# Substitutions in a nanobody against NADH-quinone oxidoreductase subunit C

The target is NADH-quinone oxidoreductase subunit C from Bacteroidota.

Target sequence: MADPTKEESTAAQDTAAAQDPTAQQNAQVLSLLHSLFGEATFSDVHEPYGLLTVTTKREHIHNIVAGLQKDETLKFHFLTTMCGINYPDNLNQELGMIYHLHSLIHNIRLRIKIFFPVADPVVPTLTDLYATANWMEREAYDFYGIIFTGHPNLRRILNVEDMDYFPMRRQYPLEDGTREDKTDLFFGR

Starting nanobody, numbered sequentially along the chain: QVQLVESGGGMVQPGGSLRLSCAASGFTIRNYLMSWVRRAPGKGPEWVSYIIEPYGIIDYADSVKGRFTISRDNAKNTLYLQMNSLKPEDTALYYCARLDFGSGAPGEVIWGQGTQVTVSS

In silico complex, binder last:
């Protein structure tokens, strides 16, 4: 028994309603989101490939992430992804951010999306909550022009001297999709 | 075979120190989020620390800040946890874990078998 989270989550439970443990966990997470922040705060709720995905407004994102970080039930200690998205045909919501939160000890993942106008691409920083946000926000700023209010050093990673040492890193939007260990940068990492 | 093997646990008096190791095989640790998690007797799992290359990002649970230090040696493909000023509440089975980090779909977590740390007062 190598996974410490599996012993506690599976050993004594007998679920009467659902036989899909991922769907049951997602229902628990969604219930918490509604309890903490209100059901009306979230929209477009779905679970592509088992990953609970919710949409909220940019003015809510900092409060939601801070509340989840502090929550002792689910313990979301990791912000593993922040990336920009662009839907040019989605008028007045052309830009967005995607956030992945992970509770390692419960093996629970959550995707949160926000959308906002390209003409006003401002969102709050999460650098006060997660150290990982610093670089990921700078990447989103560099690629999409999204401005993170409160970021301590929001400047382009394309400071040529700094980033030219690692040019392949700006080209790795696919890094989020790979789990393979890579030893050669020519193959995408 | 992807594998993580922890070692370095043992018994120590309060105030003592231990250094845990997590030897990785079948992959290189430098491009992954590596983490320590512990499970105390009769309690649920508790996250301890993580390290992310290449950004040098390190974070700790409040309960261990200032006492524990996470590090790695890429040449030895090994993750470390230096534990100082140990307390009885640090008694636990300590696991290392590998997570994917960055854009894309989240990957599967890989766990080690754990190493026991016992701090007796």
């Amino acid at each position: 028994m190598a996974d410490p989270t599996k012993e506690e989550s599976t050993a004594a439970q007998d679920t009467a309603a659902a036989q899909d443990p991922t769907a049951q966990q997602n229902a628990q997470v969604l219930s918490l989101l509604h309890s903490l922040f209100g059901e009306a705060t979230f929209s477009d709720v779905h679970e592509p490939y088992g990953l609970l995905t919710v949409t909220t407004k940019r003015e809510h994102i900092h409060n939601i992430v801070a509340g989840l970080q502090k929550d002792e039930t689910l313990k979301f200690h990791f912000l593993t992804t922040m990336c920009g998205i662009n839907y040019p045909d989605n008028l007045n919501q052309e830009l967005g951010m995607i956030y992945h939160l992970h509770s390692l000890i419960h093996n629970i993942r959550l995707r949160i999306k926000i959308f906002f106008p390209v003409a006003d691409p401002v969102v709050p920083t999460l650098t006060d909550l997660y150290a990982t946000a610093n670089w990921m926000e700078r990447e989103a700023y560099d690629f999409y022009g999204i401005i993170f209010t409160g970021h301590p050093n929001l400047r382009r990673i394309l400071n040529v001297e700094d980033m030219d040492y690692f040019p392949m890193r700006r080209q790795y939007p696919l890094e989020d999709g790979t789990r393979e260990d890579k030893t050669d940068l020519f193959f995408g990492r | 075979q992807v594998q993580l093997v922890e070692s370095g646990g043992g018994m120590v008096q309060p105030g003592g120190s231990l250094r845990l190791s997590c030897a990785a095989s079948g992959f290189t640790i430098r491009n992954y989020l590596m983490s320590w998690v512990r499970r105390a007797p009769g309690k649920g799992p508790e996250w301890v620390s993580y390290i992310i290359e290449p950004y040098g990002i390190i974070d700790y649970a409040d309960s261990v800040k200032g006492r524990f230090t996470i590090s790695r040696d890429n040449a030895k493909n090994t993750l470390y946890l230096q534990m100082n000023s140990l307390k009885p509440e640090d008694t636990a089975l300590y696991y290392c874990a590998r997570l994917d980090f960055g854009s894309g779909a989240p990957g599967e977590v890989i766990w080690g078998q754990g190493t026991q740390v016992t701090v007796s007062s």

All structures and binding changes described here are computational predictions rather than experimental observations.

## 1. D100G and P106G

Both substitutions put glycine into the nanobody's CDR3 loop, where D100 has no steady target contact and P106 rests against target R109. The mutant ranks worse than the starting sequence, which remains the parent. Its placement on the target is uncertain. Two extra glycines may make the loop too flexible, though their effects cannot be separated.

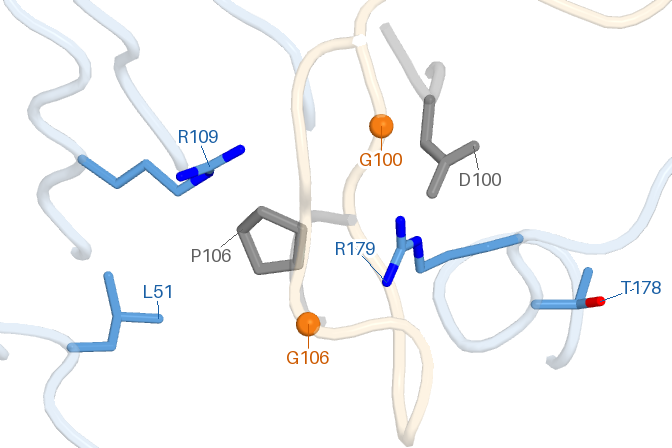
P106G and D100G overlaid on the parent pose near target L51, R109 and R179, with old side chains gray, new ones orange and target residues blue. Dashes in these pictures mark polar contacts in a single prediction; only those that persist from model to model count as bonds in the text.

## 2. I57Y

I57 in CDR2, which touches target A131 and T132, becomes tyrosine. Predicted affinity decreases, and no reliable binding mode emerges. The aromatic ring is probably too bulky for the space beside these small helical residues.

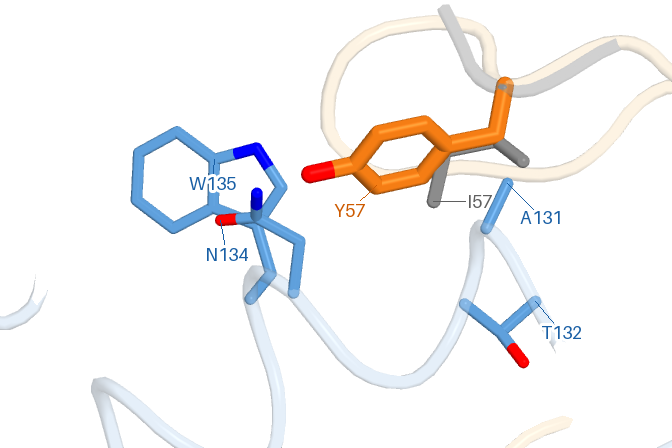
I57Y overlaid on the parent pose beside target A131, T132 and W135.

## 3. L33Y and F101Y

Tyrosine replaces both L33 in CDR1, which contacts target F78, and F101 in CDR3, which contacts target T132 and M136. The pair is predicted to destabilize the complex greatly. The new contacts are unresolved, but extra bulk at 33 or a buried hydroxyl at either site could disturb hydrophobic packing.

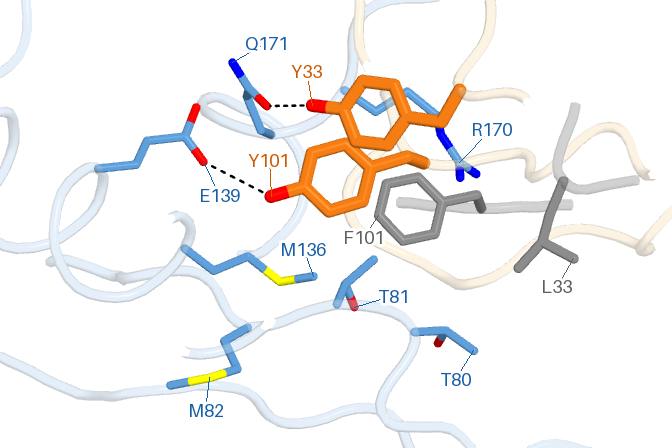
F101Y and L33Y, with target T80, T81, M136 and E139.

## 4. G102K

Lysine replaces G102 in CDR3, whose backbone hydrogen-bonds to target T81 and to the backbone of target T80. This mutant ranks worse and cannot be placed with confidence. Such a close approach to a target strand likely leaves little room for a side chain.

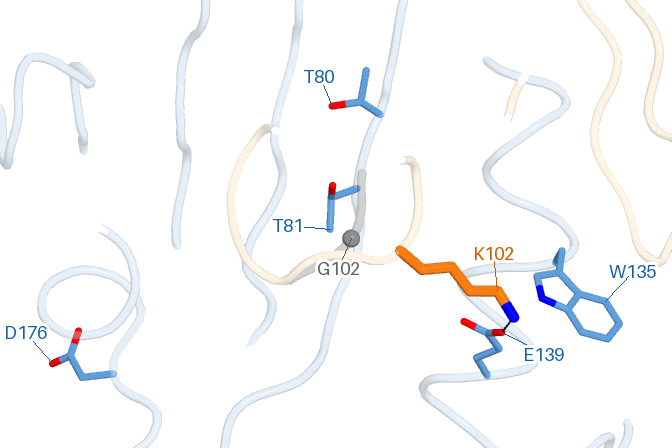
G102K, with target T80, T81, W135 and E139.

## 5. T28R and L99N

T28 in CDR1, which has no lasting target contact, becomes arginine, while L99 in CDR3, lying against target H102 and L104, becomes asparagine. The result is a decrease in predicted affinity, with no dependable pose. A polar amide plausibly suits this hydrophobic contact poorly, although T28R may contribute.

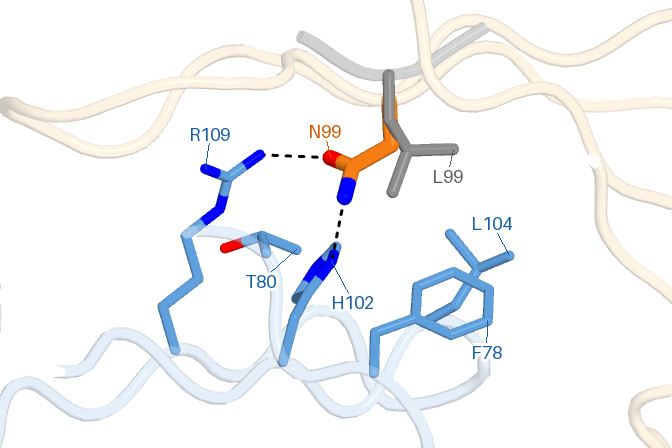
L99N, with target F78, H102 and L104.

## 6. D100G and E108D

This mutant alters two acidic CDR3 residues: D100, which lacks a steady partner on the target, and E108, which only grazes target R109. It ranks far worse, and its binding geometry is unclear. The parent's sparse contacts here do not explain the loss; an altered loop shape is one possibility.

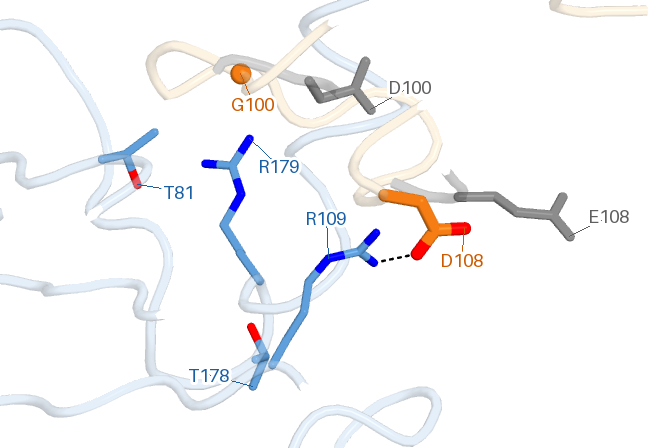
E108D and D100G, with target T81, R109, T178 and R179.

## 7. G102D and E108D

Aspartate replaces both G102, the hydrogen-bonding partner of target T80 and T81, and E108, at the edge of target R109. Predicted affinity decreases sharply. No trustworthy pose is available, but crowding at 102 would fit the G102K result too. Shortening E108 may add to the cost.

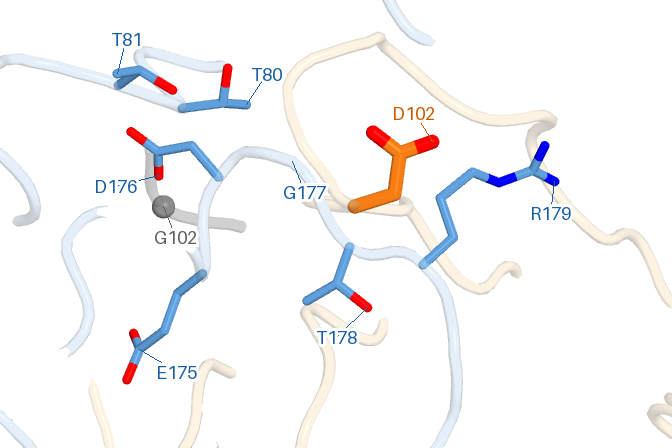
G102D overlaid on the parent pose near target T80, T81 and D176.

## 8. E108F

Here E108 alone changes, trading the carboxylate side chain that brushes target R109 for an aromatic ring. The substitution is predicted to destabilize the complex severely and leaves the pose undefined. Direct contacts do not account for this. Since both E108D mutants also fare badly, glutamate's length and charge may together support the loop.

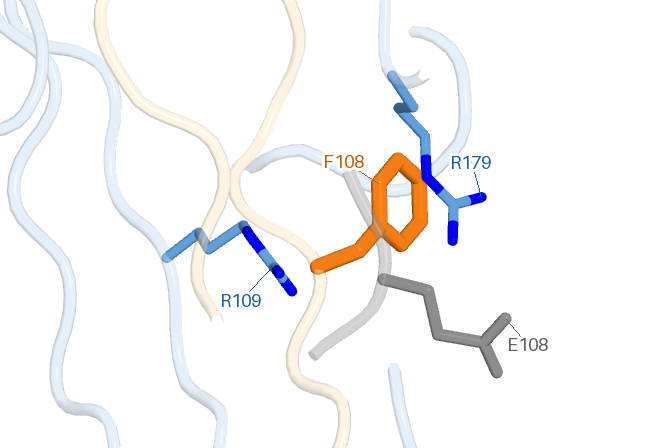
E108F overlaid on the parent pose near target R109 and R179.

## 9. A105Y

A105 in CDR3 makes no consistent target contact and is replaced by tyrosine. The mutant ranks better and becomes the parent sequence. Y105 packs against target R111 and F187, and the nanobody shifts on the target. The large ring probably reaches surface that alanine's methyl group cannot.

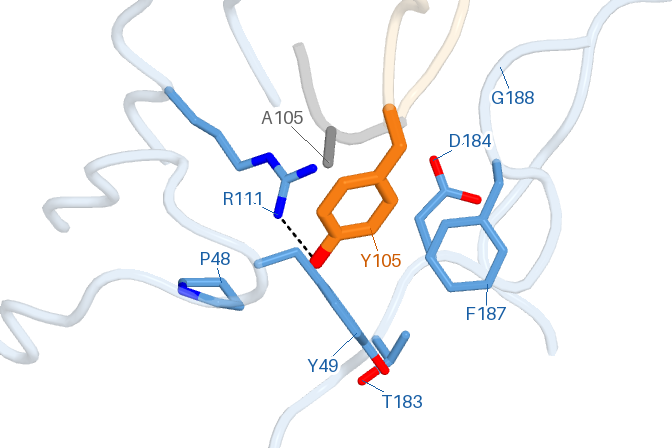
A105Y, with target Y49, R111 and F187.

## 10. P54F and F101N

In the new parent, P54 in CDR2 contacts target F166, and F101 contacts target T80, T132 and M136. Changing them to phenylalanine and asparagine, respectively, gives a large decrease in predicted affinity and no convincing docked arrangement. Lost aromatic packing at 101 or a reshaped CDR2 could be responsible.

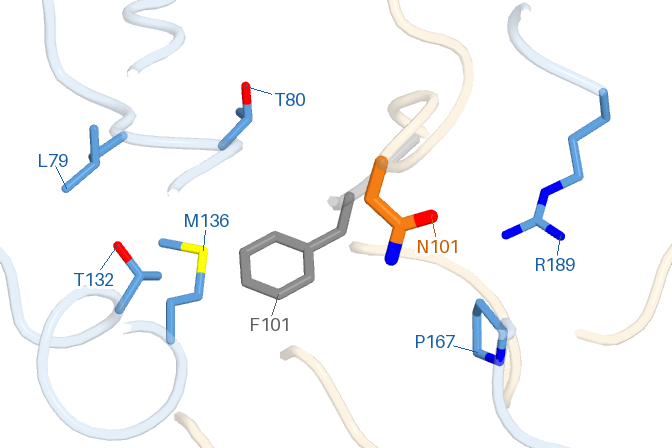
F101N overlaid on the parent pose near target T80, T132 and M136.

## 11. I57V and P106S

Valine shortens I57, which sits against target A131 and T132, and serine replaces P106, which leans on target R109. Together they are predicted to stabilize the complex greatly, and both are carried forward.

V57 keeps the same partners, while the S106 backbone hydrogen-bonds to target R109. The pose shifts again: nanobody Y55 gains target M136, Y105 gains target T80, and G102 takes over from S103 in bonding to target T81. Nanobody F101 leaves target T132 and M136. Removing proline's constraint may let CDR3 settle against the target strands, but neither substitution is tested alone.

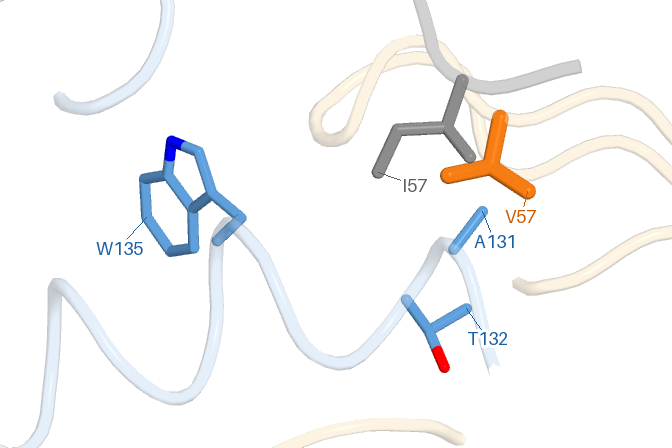
I57V, with target A131, T132 and W135.

## 12. E53Y and F101D

E53 in CDR2, without a steady target contact, becomes tyrosine. Aspartate replaces F101, which now lies against target F166 and R169 and bonds to the latter through its backbone. The mutant ranks far worse, with no well-defined pose. Position 101 may need a nonpolar ring even beside an arginine, though E53Y could also be costly.

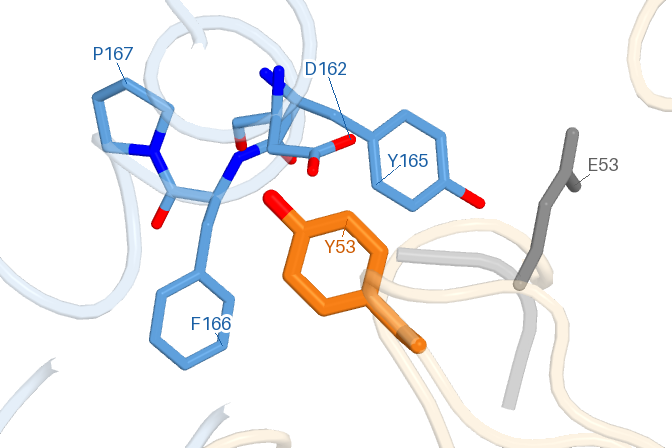
E53Y overlaid on the parent pose near target D162, Y165 and F166.

## 13. P54E and S103R

Glutamate replaces P54, which lightly touches target Y165, and arginine replaces S103 in CDR3, which skims target R170 and L185. Predicted affinity increases, and both substitutions join the parent sequence. E54 has no persistent target contact, whereas R103 packs against target C83. Arginine's longer reach is a plausible source of the gain, although an indirect effect of E54 remains possible.

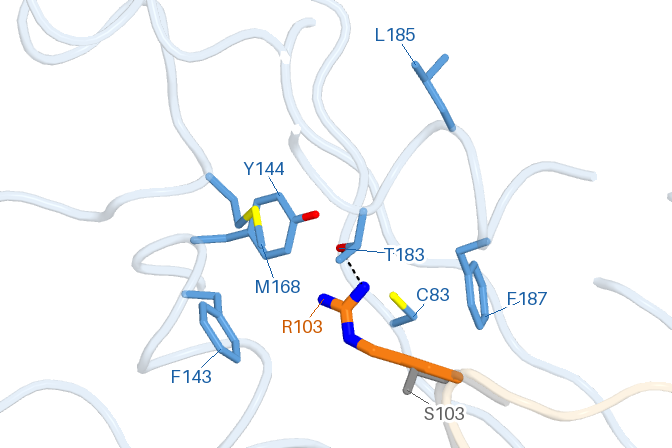
S103R, with target C83, Y144 and L185.

## 14. Y55N and F101N

Two aromatic residues become asparagine: Y55 in CDR2, which covers target T132, W135 and M136, and F101, now only marginally in contact with target T80. The change is predicted to destabilize the complex strongly, and the new contacts cannot be assigned. A small amide probably cannot cover the helical patch as Y55 does, but F101N also occurs in mutant 10 and may share responsibility.

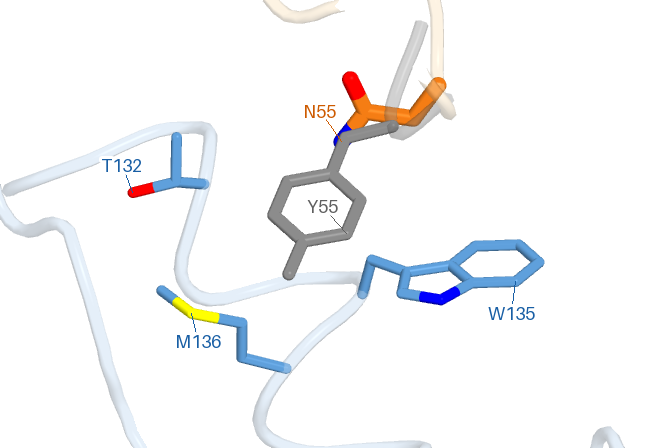
Y55N overlaid on the parent pose beside target T132, W135 and M136.

## 15. S35I and Y50V

S35 in CDR1, just within reach of target F78 and L104, becomes isoleucine. Y50 in CDR2, which contacts target F78 and T132, becomes valine. This mutant ranks far worse than the parent sequence.

I35 packs against target F78 and L104, but V50 retains only F78. Nanobody V37 loses target L104, and L99 loses both target F78 and L104. The isoleucine may displace its neighbours from the patch, while valine seems too short to span it.

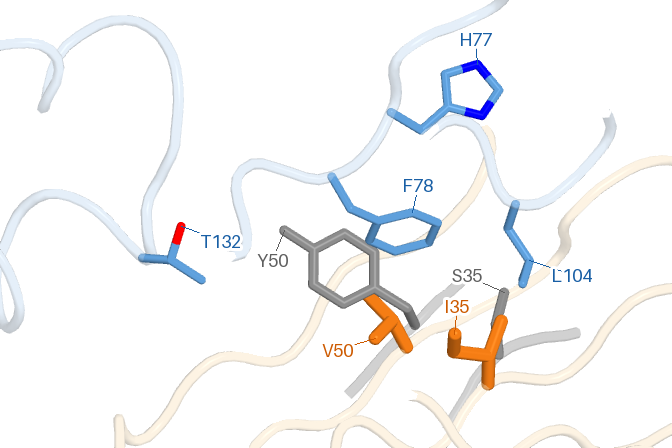
Y50V and S35I, with target H77, F78, L104 and T132.

## Final design

The best design is mutant 13, which carries P54E, I57V, S103R, A105Y and P106S and ranks far better than the starting nanobody. Its interface is predicted with confidence.

Final sequence: QVQLVESGGGMVQPGGSLRLSCAASGFTIRNYLMSWVRRAPGKGPEWVSYIIEEYGVIDYADSVKGRFTISRDNAKNTLYLQMNSLKPEDTALYYCARLDFGRGYSGEVIWGQGTQVTVSS

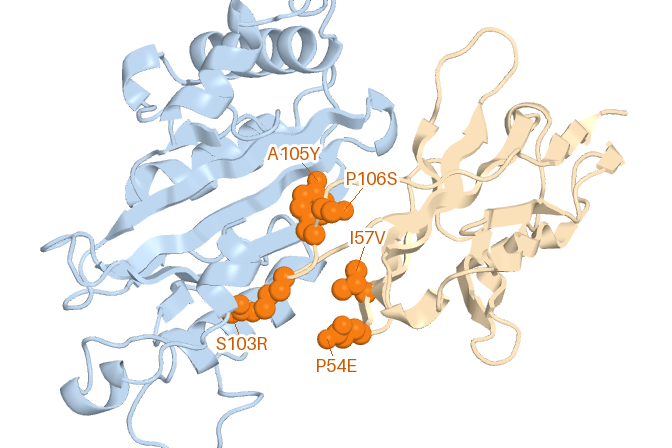
The whole final complex, with the target pale blue, the nanobody pale orange and side chains that differ from the start as orange spheres.

## What this target wants from a binder

The predictions favor hydrophobic coverage of target F78, L104 and I105, supplied by nanobody L33, Y50, L99 and V109 and by framework V37, P45, W47 and W111. On the target's helical patch, they favor aromatic Y55 over T132, W135 and M136, and a compact aliphatic residue at 57 beside A131.

In CDR3, the preferred arrangement keeps glycine at 102 for backbone hydrogen bonds to target T80 and T81, with serine at 106 bonding through its backbone to target R109. Larger side chains fit at 103 and 105. R103 reaches target C83, while Y105, the only gain isolated by a single substitution, ends up against target T80, H100, H102 and R109 and hydrogen-bonds to H102.

The predictions disfavor a bulky ring at 57, a side chain at 102 and replacement of E108. On the weaker evidence of paired substitutions, they also disfavor glycine at 100, more polar residues at 33, 55, 99 and 101, and enlarging 35 while shrinking 50.